The target was a pyridoxamine 5'-phosphate oxidase N-terminal domain-containing protein from Shimia haliotis, and the binder was a 63-residue, three-helix miniprotein.

Target sequence: MPQDRASQTGIQLRSTPASKAPAQLARQPRSKTVRIQPAIKAVPSSAAFLFLHRWHTALMTDKDPVQPTDDEARALARSLLHDATFGALAVIDAATGAPSVTRIAIGTDPTGAPVTLISRLATHHTALTADNRCALLLGEPGPKGDPLTHPRMTLHCTAEFVASGTEAHAALRAHYLASRPKSKLYIDFPDFTFLRFTITGGLLNGGFGRAFRLAPADLVAALTG

Starting binder: MSSDDDENAMRRILKRMEEYRKELERAGDYGDARKLKKILKKLAKVKNAEEFAEVLQELAFDD

Folding the sequences together gives this model.
């Protein structure tokens, strides 16, 4: 009777992304609300929303504002992952199916994949046990300027738990502790578990209206090391 | 329901944290010991495992 196959050996999970096809567009039209203000809440403020949506859709069919990655964008995305010490994690709430978001610490494993250490008591542990699809938001705004112009990225991922007592856990633990020495306070608690994230795609917002589509190879290949 | 499992997990974490706090004090690591003491005081006030886990995550944000 099998049992402790560590149901979370992130190593076992190799996402097989097919990185083509345009992804969903992030369109946050802060538009220049000419005269049609974003009175989206009130009826008939729906007309302003519908006008902006229709206008935005027409522009999207003419050109896609999300660009393929280039060398500069790839370097920025890699730095956002490598320099991150925390980020936001979005999961699917197990009871409601709704999105739920929380801040987590972020590190990397020896292959450069994003990882975190999470308590078994956290609601996101329960959520990811039920549905391991998730996303990370990395890149904190600086202290000045409009935060919406500061670089950040969304990584779409699946999460896997890395079971204690495996070679994968030992290597990950050593790597995590070397880069985050204060984790010694909790890294060995039996109720804490590593999550390793397999990236399936993403979106880099480089700031000032520039957005770039990311494939897993844009993040993992340069940061392996 | 895993309420008993949650209670057991919380007790083990609290015991381990108190042991670590004392070890840090014996080793002269007073800043880390104070951080654990502050978190232990917050944990005494929580009502459930979800709040407990949220307080524990404060450890992860220390540089």
């Amino acid at each position: 009777m099998p049992q402790d196959r560590a149901s979370q050996t992130g190593i076992q999970l190799r996402s097989t992304p097919a990185s083509k096809a345009p992804a969903q567009l992030a369109r946050q039209p802060r538009s220049k609300t000419v005269r049609i203000q974003p009175a989206i809440k009130a009826v008939p403020s729906s007309a302003a929303f519908l006008f902006l949506h229709r206008w935005h859709t027409a522009l999207m069919t003419d050109k896609d504002p999300v660009q393929p990655t280039d060398d500069e964008a790839r370097a920025l995305a890699r730095s956002l992952l490598h320099d991150a010490t925390f980020g936001a994690l979005a999961v699917i709430d197990a009871a409601t199916g709704a999105p739920s978001v929380t801040r987590i610490a972020i590190g990397t494993d020896p292959t450069g994949a994003p990882v975190t250490l999470i308590s078994r008591l956290a609601t996101h542990h329960t959520a990811l046990t039920a549905d391991n699809r998730c996303a990370l938001l990395l890149g904190e705004p600086g202290p000045k300027g409009d935060p919406l112009t500061h670089p950040r990225m969304t990584l779409h991922c699946t999460a896997e738990f890395v079971a204690s007592g495996t070679e994968a856990h030992a290597a990950l633990r050593a790597h995590y502790l070397a880069s985050r020495p204060k984790s010694k306070l909790y890294i060995d608690f039996p109720d804490f578990t590593f999550l390793r994230f397999t990236i399936t795609g993403g979106l880099l917002n480089g700031g000032f209206g520039r957005a770039f589509r990311l494939a897993p190879a844009d993040l993992v290949a340069a940061l392996t090391g | 329901m895993s309420s008993d499992d949650d209670e057991n997990a919380m007790r083990r974490i609290l015991k381990r944290m108190e042991e670590y706090r004392k070890e840090l004090e014996r080793a002269g690591d007073y800043g880390d010991a104070r951080k654990l003491k502050k978190i232990l005081k917050k944990l005494a006030k929580v009502k459930n495992a979800e709040e407990f886990a949220e307080v524990l995550q404060e450890l992860a944000f220390d540089d």

The site included two target loop stretches, Arg120 to Ala122 and Leu185 to Asp191, beside strands carrying Ala105, Leu117 and Phe192. Binder helix 1 lay against target Leu121, Phe189, Pro190 and Asp191, helix 2 reached Lys182 and Leu185, and helix 3 ran from Thr123 toward Tyr186. All structures and binding effects here were computed rather than measured, and could be mistaken. Each mutant was built on the template, the best design up to that point, and compared with it.

## Mutant 1

Ala9Glu, in helix 1, ranked about level with the template and was not kept. Alanine had only grazed target Leu121 and Asp191. Glutamate packed against Leu121 and formed a salt bridge with target Arg120, but also brought its negative charge near Asp191. Attraction and repulsion may have cancelled.

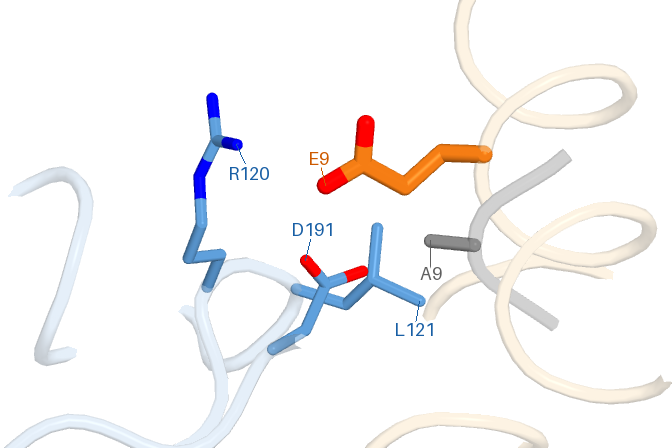
Ala9Glu beside target Arg120, Leu121 and Asp191, with the old side chain in gray, the new one in orange and target residues in blue. Dashes in these pictures mark polar contacts in a single prediction; a bond that most other predictions lack is treated as absent in the text.

## Mutant 2

Asp63Ala, at the binder's C-terminus, left predicted binding essentially unchanged and was set aside. Marginal contact with target Lys182 gave way to packing against Arg180. Binder Ala60 gained a backbone hydrogen bond to target Tyr186, and Phe61 reached target Ala105, without evident benefit.

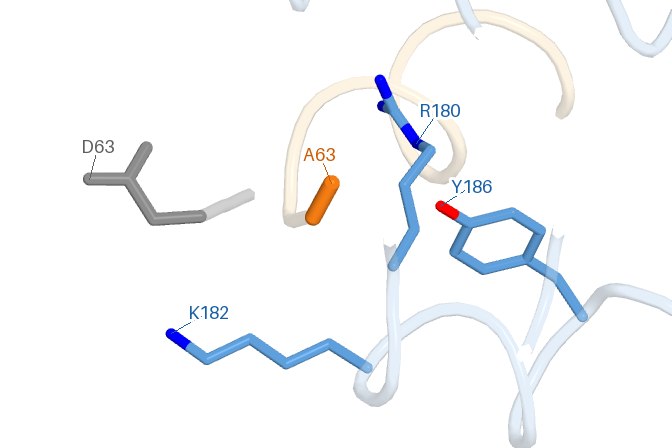
Asp63Ala with target Arg180, Lys182 and Tyr186.

## Mutant 3

Leu56Ser, in helix 3, was predicted to bind better and became the template. Leucine had rested on target Phe192, whereas serine hydrogen-bonded to Asp191. Binder Arg12 lost its salt bridge to that aspartate, while Ile13 gained contact with target Pro190 and Phe61 with Ala105. A small hydroxyl-bearing residue probably suited the neighboring carboxylate better than a bulky hydrocarbon did.

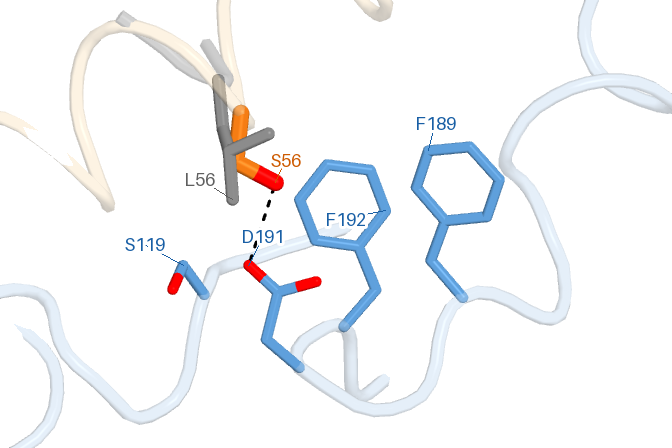
Leu56Ser with target Ser119, Phe189, Asp191 and Phe192.

## Mutant 4

With Ala60Gln, at the end of helix 3, predicted binding was much stronger, and the mutation was carried forward. Alanine had touched target Tyr186. Glutamine kept that contact, extended to Ala105 and hydrogen-bonded to the backbone of Leu117. Its length and amide tip likely let it both fill space and satisfy a polar group on the target strand. Binder Tyr20 also gained a hydrogen bond to the backbone of target Leu185.

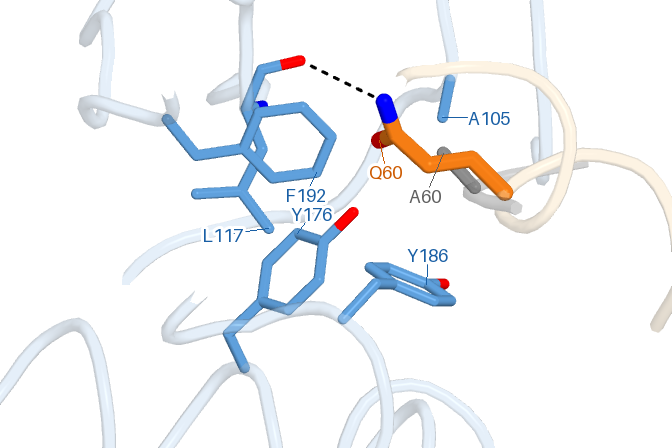
Ala60Gln with target Ala105, Leu117, Tyr176, Tyr186 and Phe192.

## Mutant 5

Ile13Phe, in helix 1, ranked far lower and was dropped. Isoleucine had packed against target Pro190 and Asp191; phenylalanine lay against Phe189 and Pro190 instead. Binder Tyr20 and Leu59 lost their interactions through a hydrogen bond and packing, respectively, with target Leu185, and Gln57 left Phe192. The ring may have been too large to sit against this loop without disturbing the wider interface.

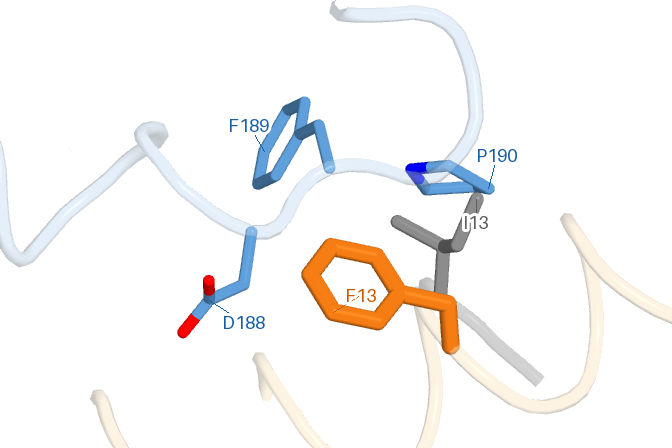
Ile13Phe with target Asp188, Phe189 and Pro190, the old binder overlaid on the new pose.

## Mutant 6

Ala53Phe, Ser56Tyr and Gln57Met, all in helix 3, were together predicted to bind worse, so the template stood. Phe53 met the same target residues as alanine, Leu121 and Ala122. Tyr56 still hydrogen-bonded to Asp191 and added packing around it, but Met57 could not reproduce glutamine's hydrogen bond to the Ser119 backbone. The binder shifted, and its Ile13 and Met17 left target Pro190. Added bulk may have displaced it, though no single mutation could be blamed.

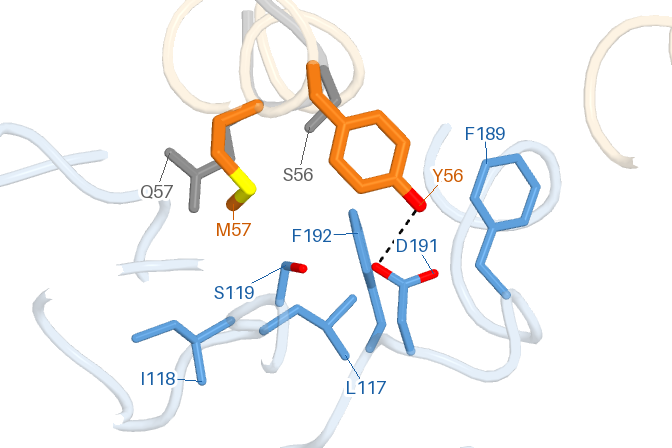
Ser56Tyr and Gln57Met with target Leu117, Ser119, Phe189, Asp191 and Phe192, the old binder overlaid on the new pose.

## Mutant 7

Combining Tyr20Ser, Ala49Glu and Asp63Ala gave much weaker predicted binding, and none was retained. In helix 1, Tyr20 had packed on target Leu185 and hydrogen-bonded to the backbone there and at Lys184; serine made no lasting contact. Glu49, in helix 3, stayed on target Leu121. Residue 63 exchanged a backbone hydrogen bond to Lys182 for contact with Ala105, and the binder moved. Asp63Ala had been neutral on an earlier template, which cast suspicion on the other two mutations without separating them.

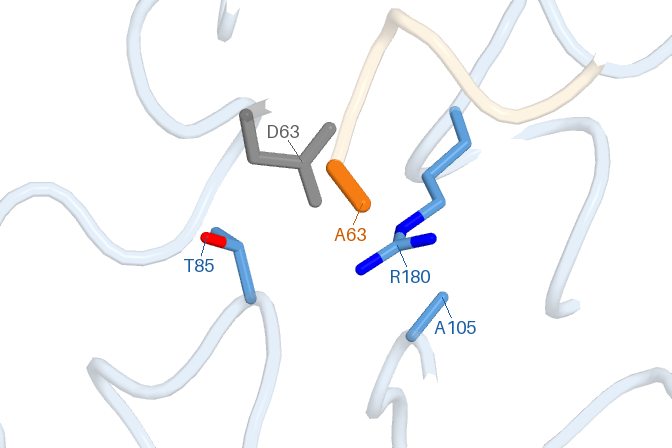
Asp63Ala with target Thr85, Ala105 and Arg180, the old binder overlaid on the new pose.

## Mutant 8

Gln60Val was predicted to bind far worse and was discarded. Valine packed against target Tyr186 and Phe192, but lost Ala105 and the hydrogen bond to the Leu117 backbone. Like the original alanine, it was short and nonpolar, which suggested that glutamine's reach and amide mattered more than hydrophobic contact alone.

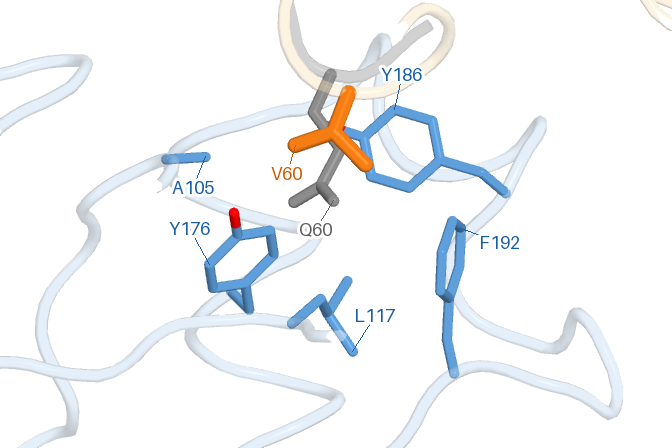
Gln60Val with target Ala105, Leu117, Tyr176, Tyr186 and Phe192.

## Mutant 9

The mutant carrying Lys35Met, Ala53Gln and Gln60Ile ranked far below the template and went no further. It could not be placed reliably on the target, so its contacts were unknown. In the template, Lys35 of helix 2 had touched target Leu185, and Ala53 had sat against Leu121 and Ala122. Isoleucine could not supply Gln60's hydrogen bond, a plausible cause given the valine result, although the other mutations may have contributed.

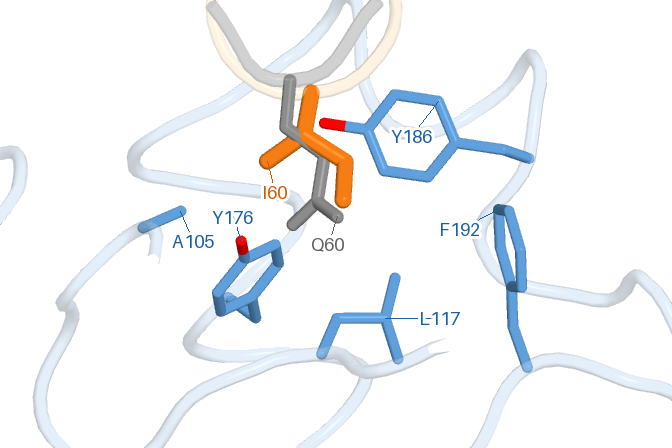
Gln60Ile with target Ala105, Leu117, Tyr176, Tyr186 and Phe192.

## Mutant 10

For Ala53Leu, Gln57His and Phe61Glu together, predicted binding was far weaker, and the template was unchanged. No trustworthy binding arrangement emerged. The mutations enlarged residue 53, replaced the glutamine bonded to target Ser119, and put a charge where Phe61, just past helix 3, had covered target Phe86, Arg103, Ile104 and Ala105. Losing that aromatic packing could have been costly, but its effect was not isolated.

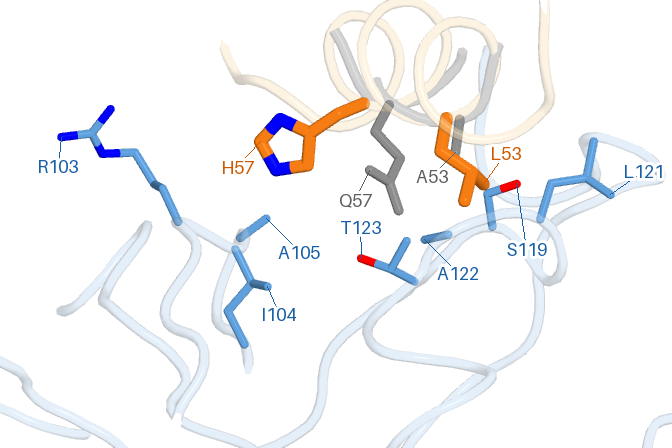
Ala53Leu and Gln57His with target Arg103, Ile104, Ala105, Ser119, Leu121 and Ala122, the mutant overlaid on the template's pose.

## Mutant 11

Ile13Thr ranked higher and took over as the template. Threonine preserved isoleucine's packing on target Pro190 and Asp191 while adding hydrogen bonds to the backbone and side chain of Asp191. A compact, branched residue with a hydroxyl seemed well matched to this partly polar loop. Binder Asp6 and Arg12 gained contact with target Leu121 and Pro190, respectively, while Tyr20 lost its hydrogen bond to Leu185.

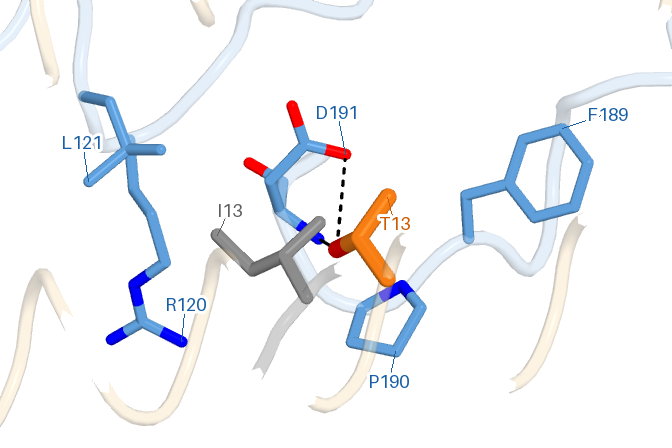
Ile13Thr with target Arg120, Leu121, Phe189, Pro190 and Asp191.

## Mutant 12

Glu50Asn, in helix 3, made no appreciable difference to predicted binding and was not adopted. Both side chains packed against target Thr123, so the charge appeared dispensable. Binder Thr13 lost its hydrogen bond to the side chain of target Asp191 without an obvious penalty.

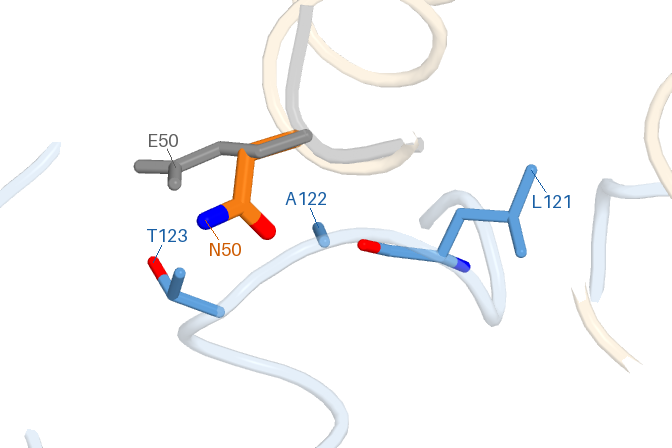
Glu50Asn with target Leu121, Ala122 and Thr123.

## Mutant 13

Ala9Leu, Glu50Asn and Gln57Glu were jointly predicted to bind better, and all three entered the template. Where alanine had scarcely reached the target, Leu9 packed against Arg120, Leu121, Pro190 and Asp191, without the repulsion glutamate had brought there. Asn50 added a hydrogen bond to the backbone of target Thr123. Glu57 kept glutamine's interactions with Ser119 and gained a hydrogen bond to His124. Since Glu50Asn alone had been neutral, Leu9 and Glu57 were the likelier contributors, though their shares were unresolved.

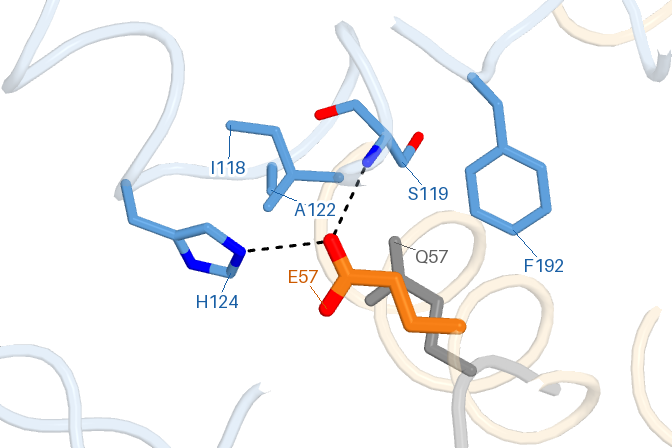
Gln57Glu with target Ile118, Ser119, Ala122, His124 and Phe192.

## Mutant 14

Tyr20Val ranked about the same as the template, which stayed in place. Tyrosine had touched target Leu185 and Phe189, while valine held only Phe189, and binder Lys35 also left Leu185. On this template, a smaller hydrophobic residue apparently sufficed.

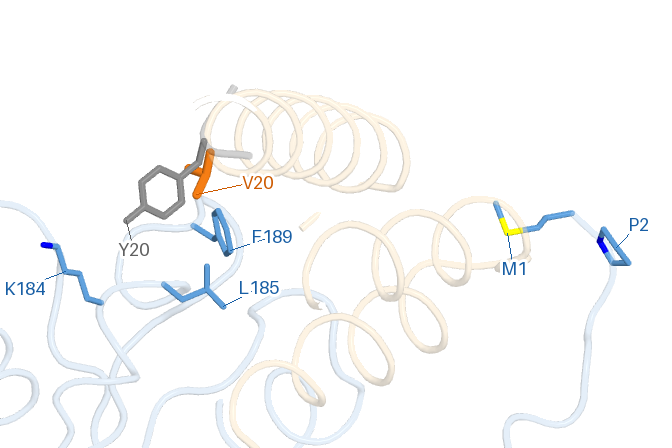
Tyr20Val with target Met1, Pro2, Lys184, Leu185 and Phe189.

## Mutant 15

Thr13Asp gave weaker predicted binding and was not carried forward. Aspartate retained the packing on target Pro190 and Asp191 and the hydrogen bond to the Asp191 backbone. It also placed a carboxylate beside that of Asp191, making repulsion the likely explanation.

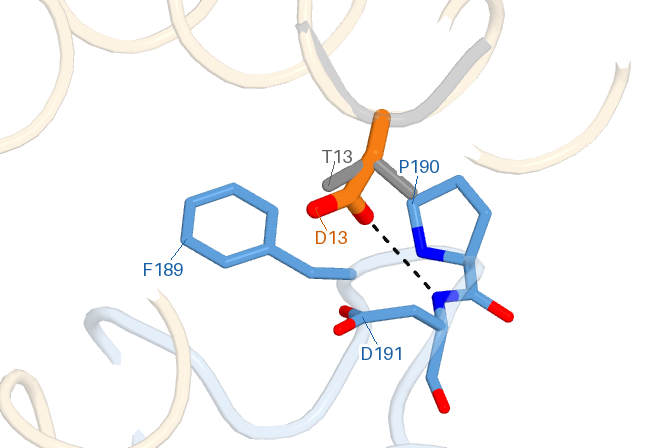
Thr13Asp with target Phe189, Pro190 and Asp191.

## Mutant 16

Met1Asn, at the binder's N-terminus, was predicted to bind about equally well and was not kept. Methionine had only brushed target Arg120, and asparagine found no consistent partner, so this end probably contributed little.

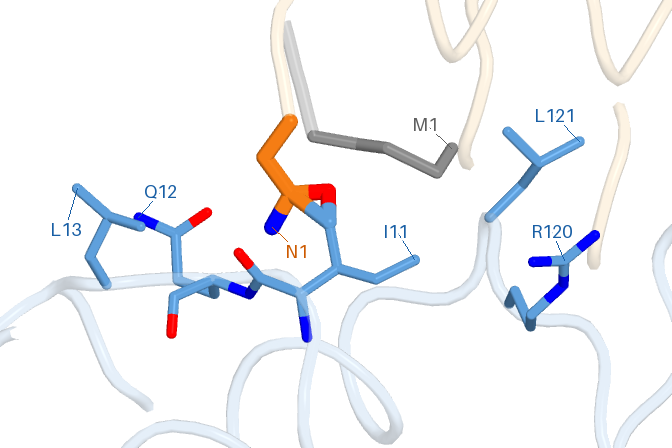
Met1Asn with target Ile11, Gln12, Leu13, Arg120 and Leu121.

## The final design

Mutant 13 was the best design overall. It carried Ala9Leu, Ile13Thr, Glu50Asn, Leu56Ser, Gln57Glu and Ala60Gln, ranked far higher than the starting binder, and had a confidently predicted interface.

Final binder: MSSDDDENLMRRTLKRMEEYRKELERAGDYGDARKLKKILKKLAKVKNANEFAEVSEELQFDD

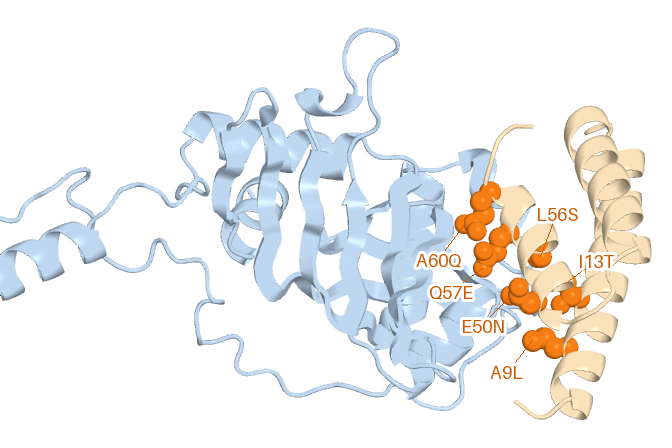
The final complex, with the target in pale blue, the binder in pale orange and side chains that differ from the start as orange spheres.

The predictions favored well-placed polar groups amid hydrophobic packing. The clearest preference was for glutamine at binder position 60, long enough to reach target Ala105 and hydrogen-bond to the Leu117 backbone. Around target Asp191, they favored small, uncharged hydroxyl residues: threonine at binder position 13 and serine at 56. Leucine at 9, between target Leu121 and Pro190, and glutamate at 57, bonded to target Ser119 and His124, were favored as part of a combination. Binder positions 1, 20, 50 and 63 tolerated the substitutions tested singly.

The predictions argued against a short hydrophobic residue at binder position 60, and against an aromatic ring or negative charge at 13. Keeping Ala53 small against target Leu121 and Ala122, and Phe61 aromatic against Ile104 and Ala105, also looked prudent, although those positions were changed only alongside others.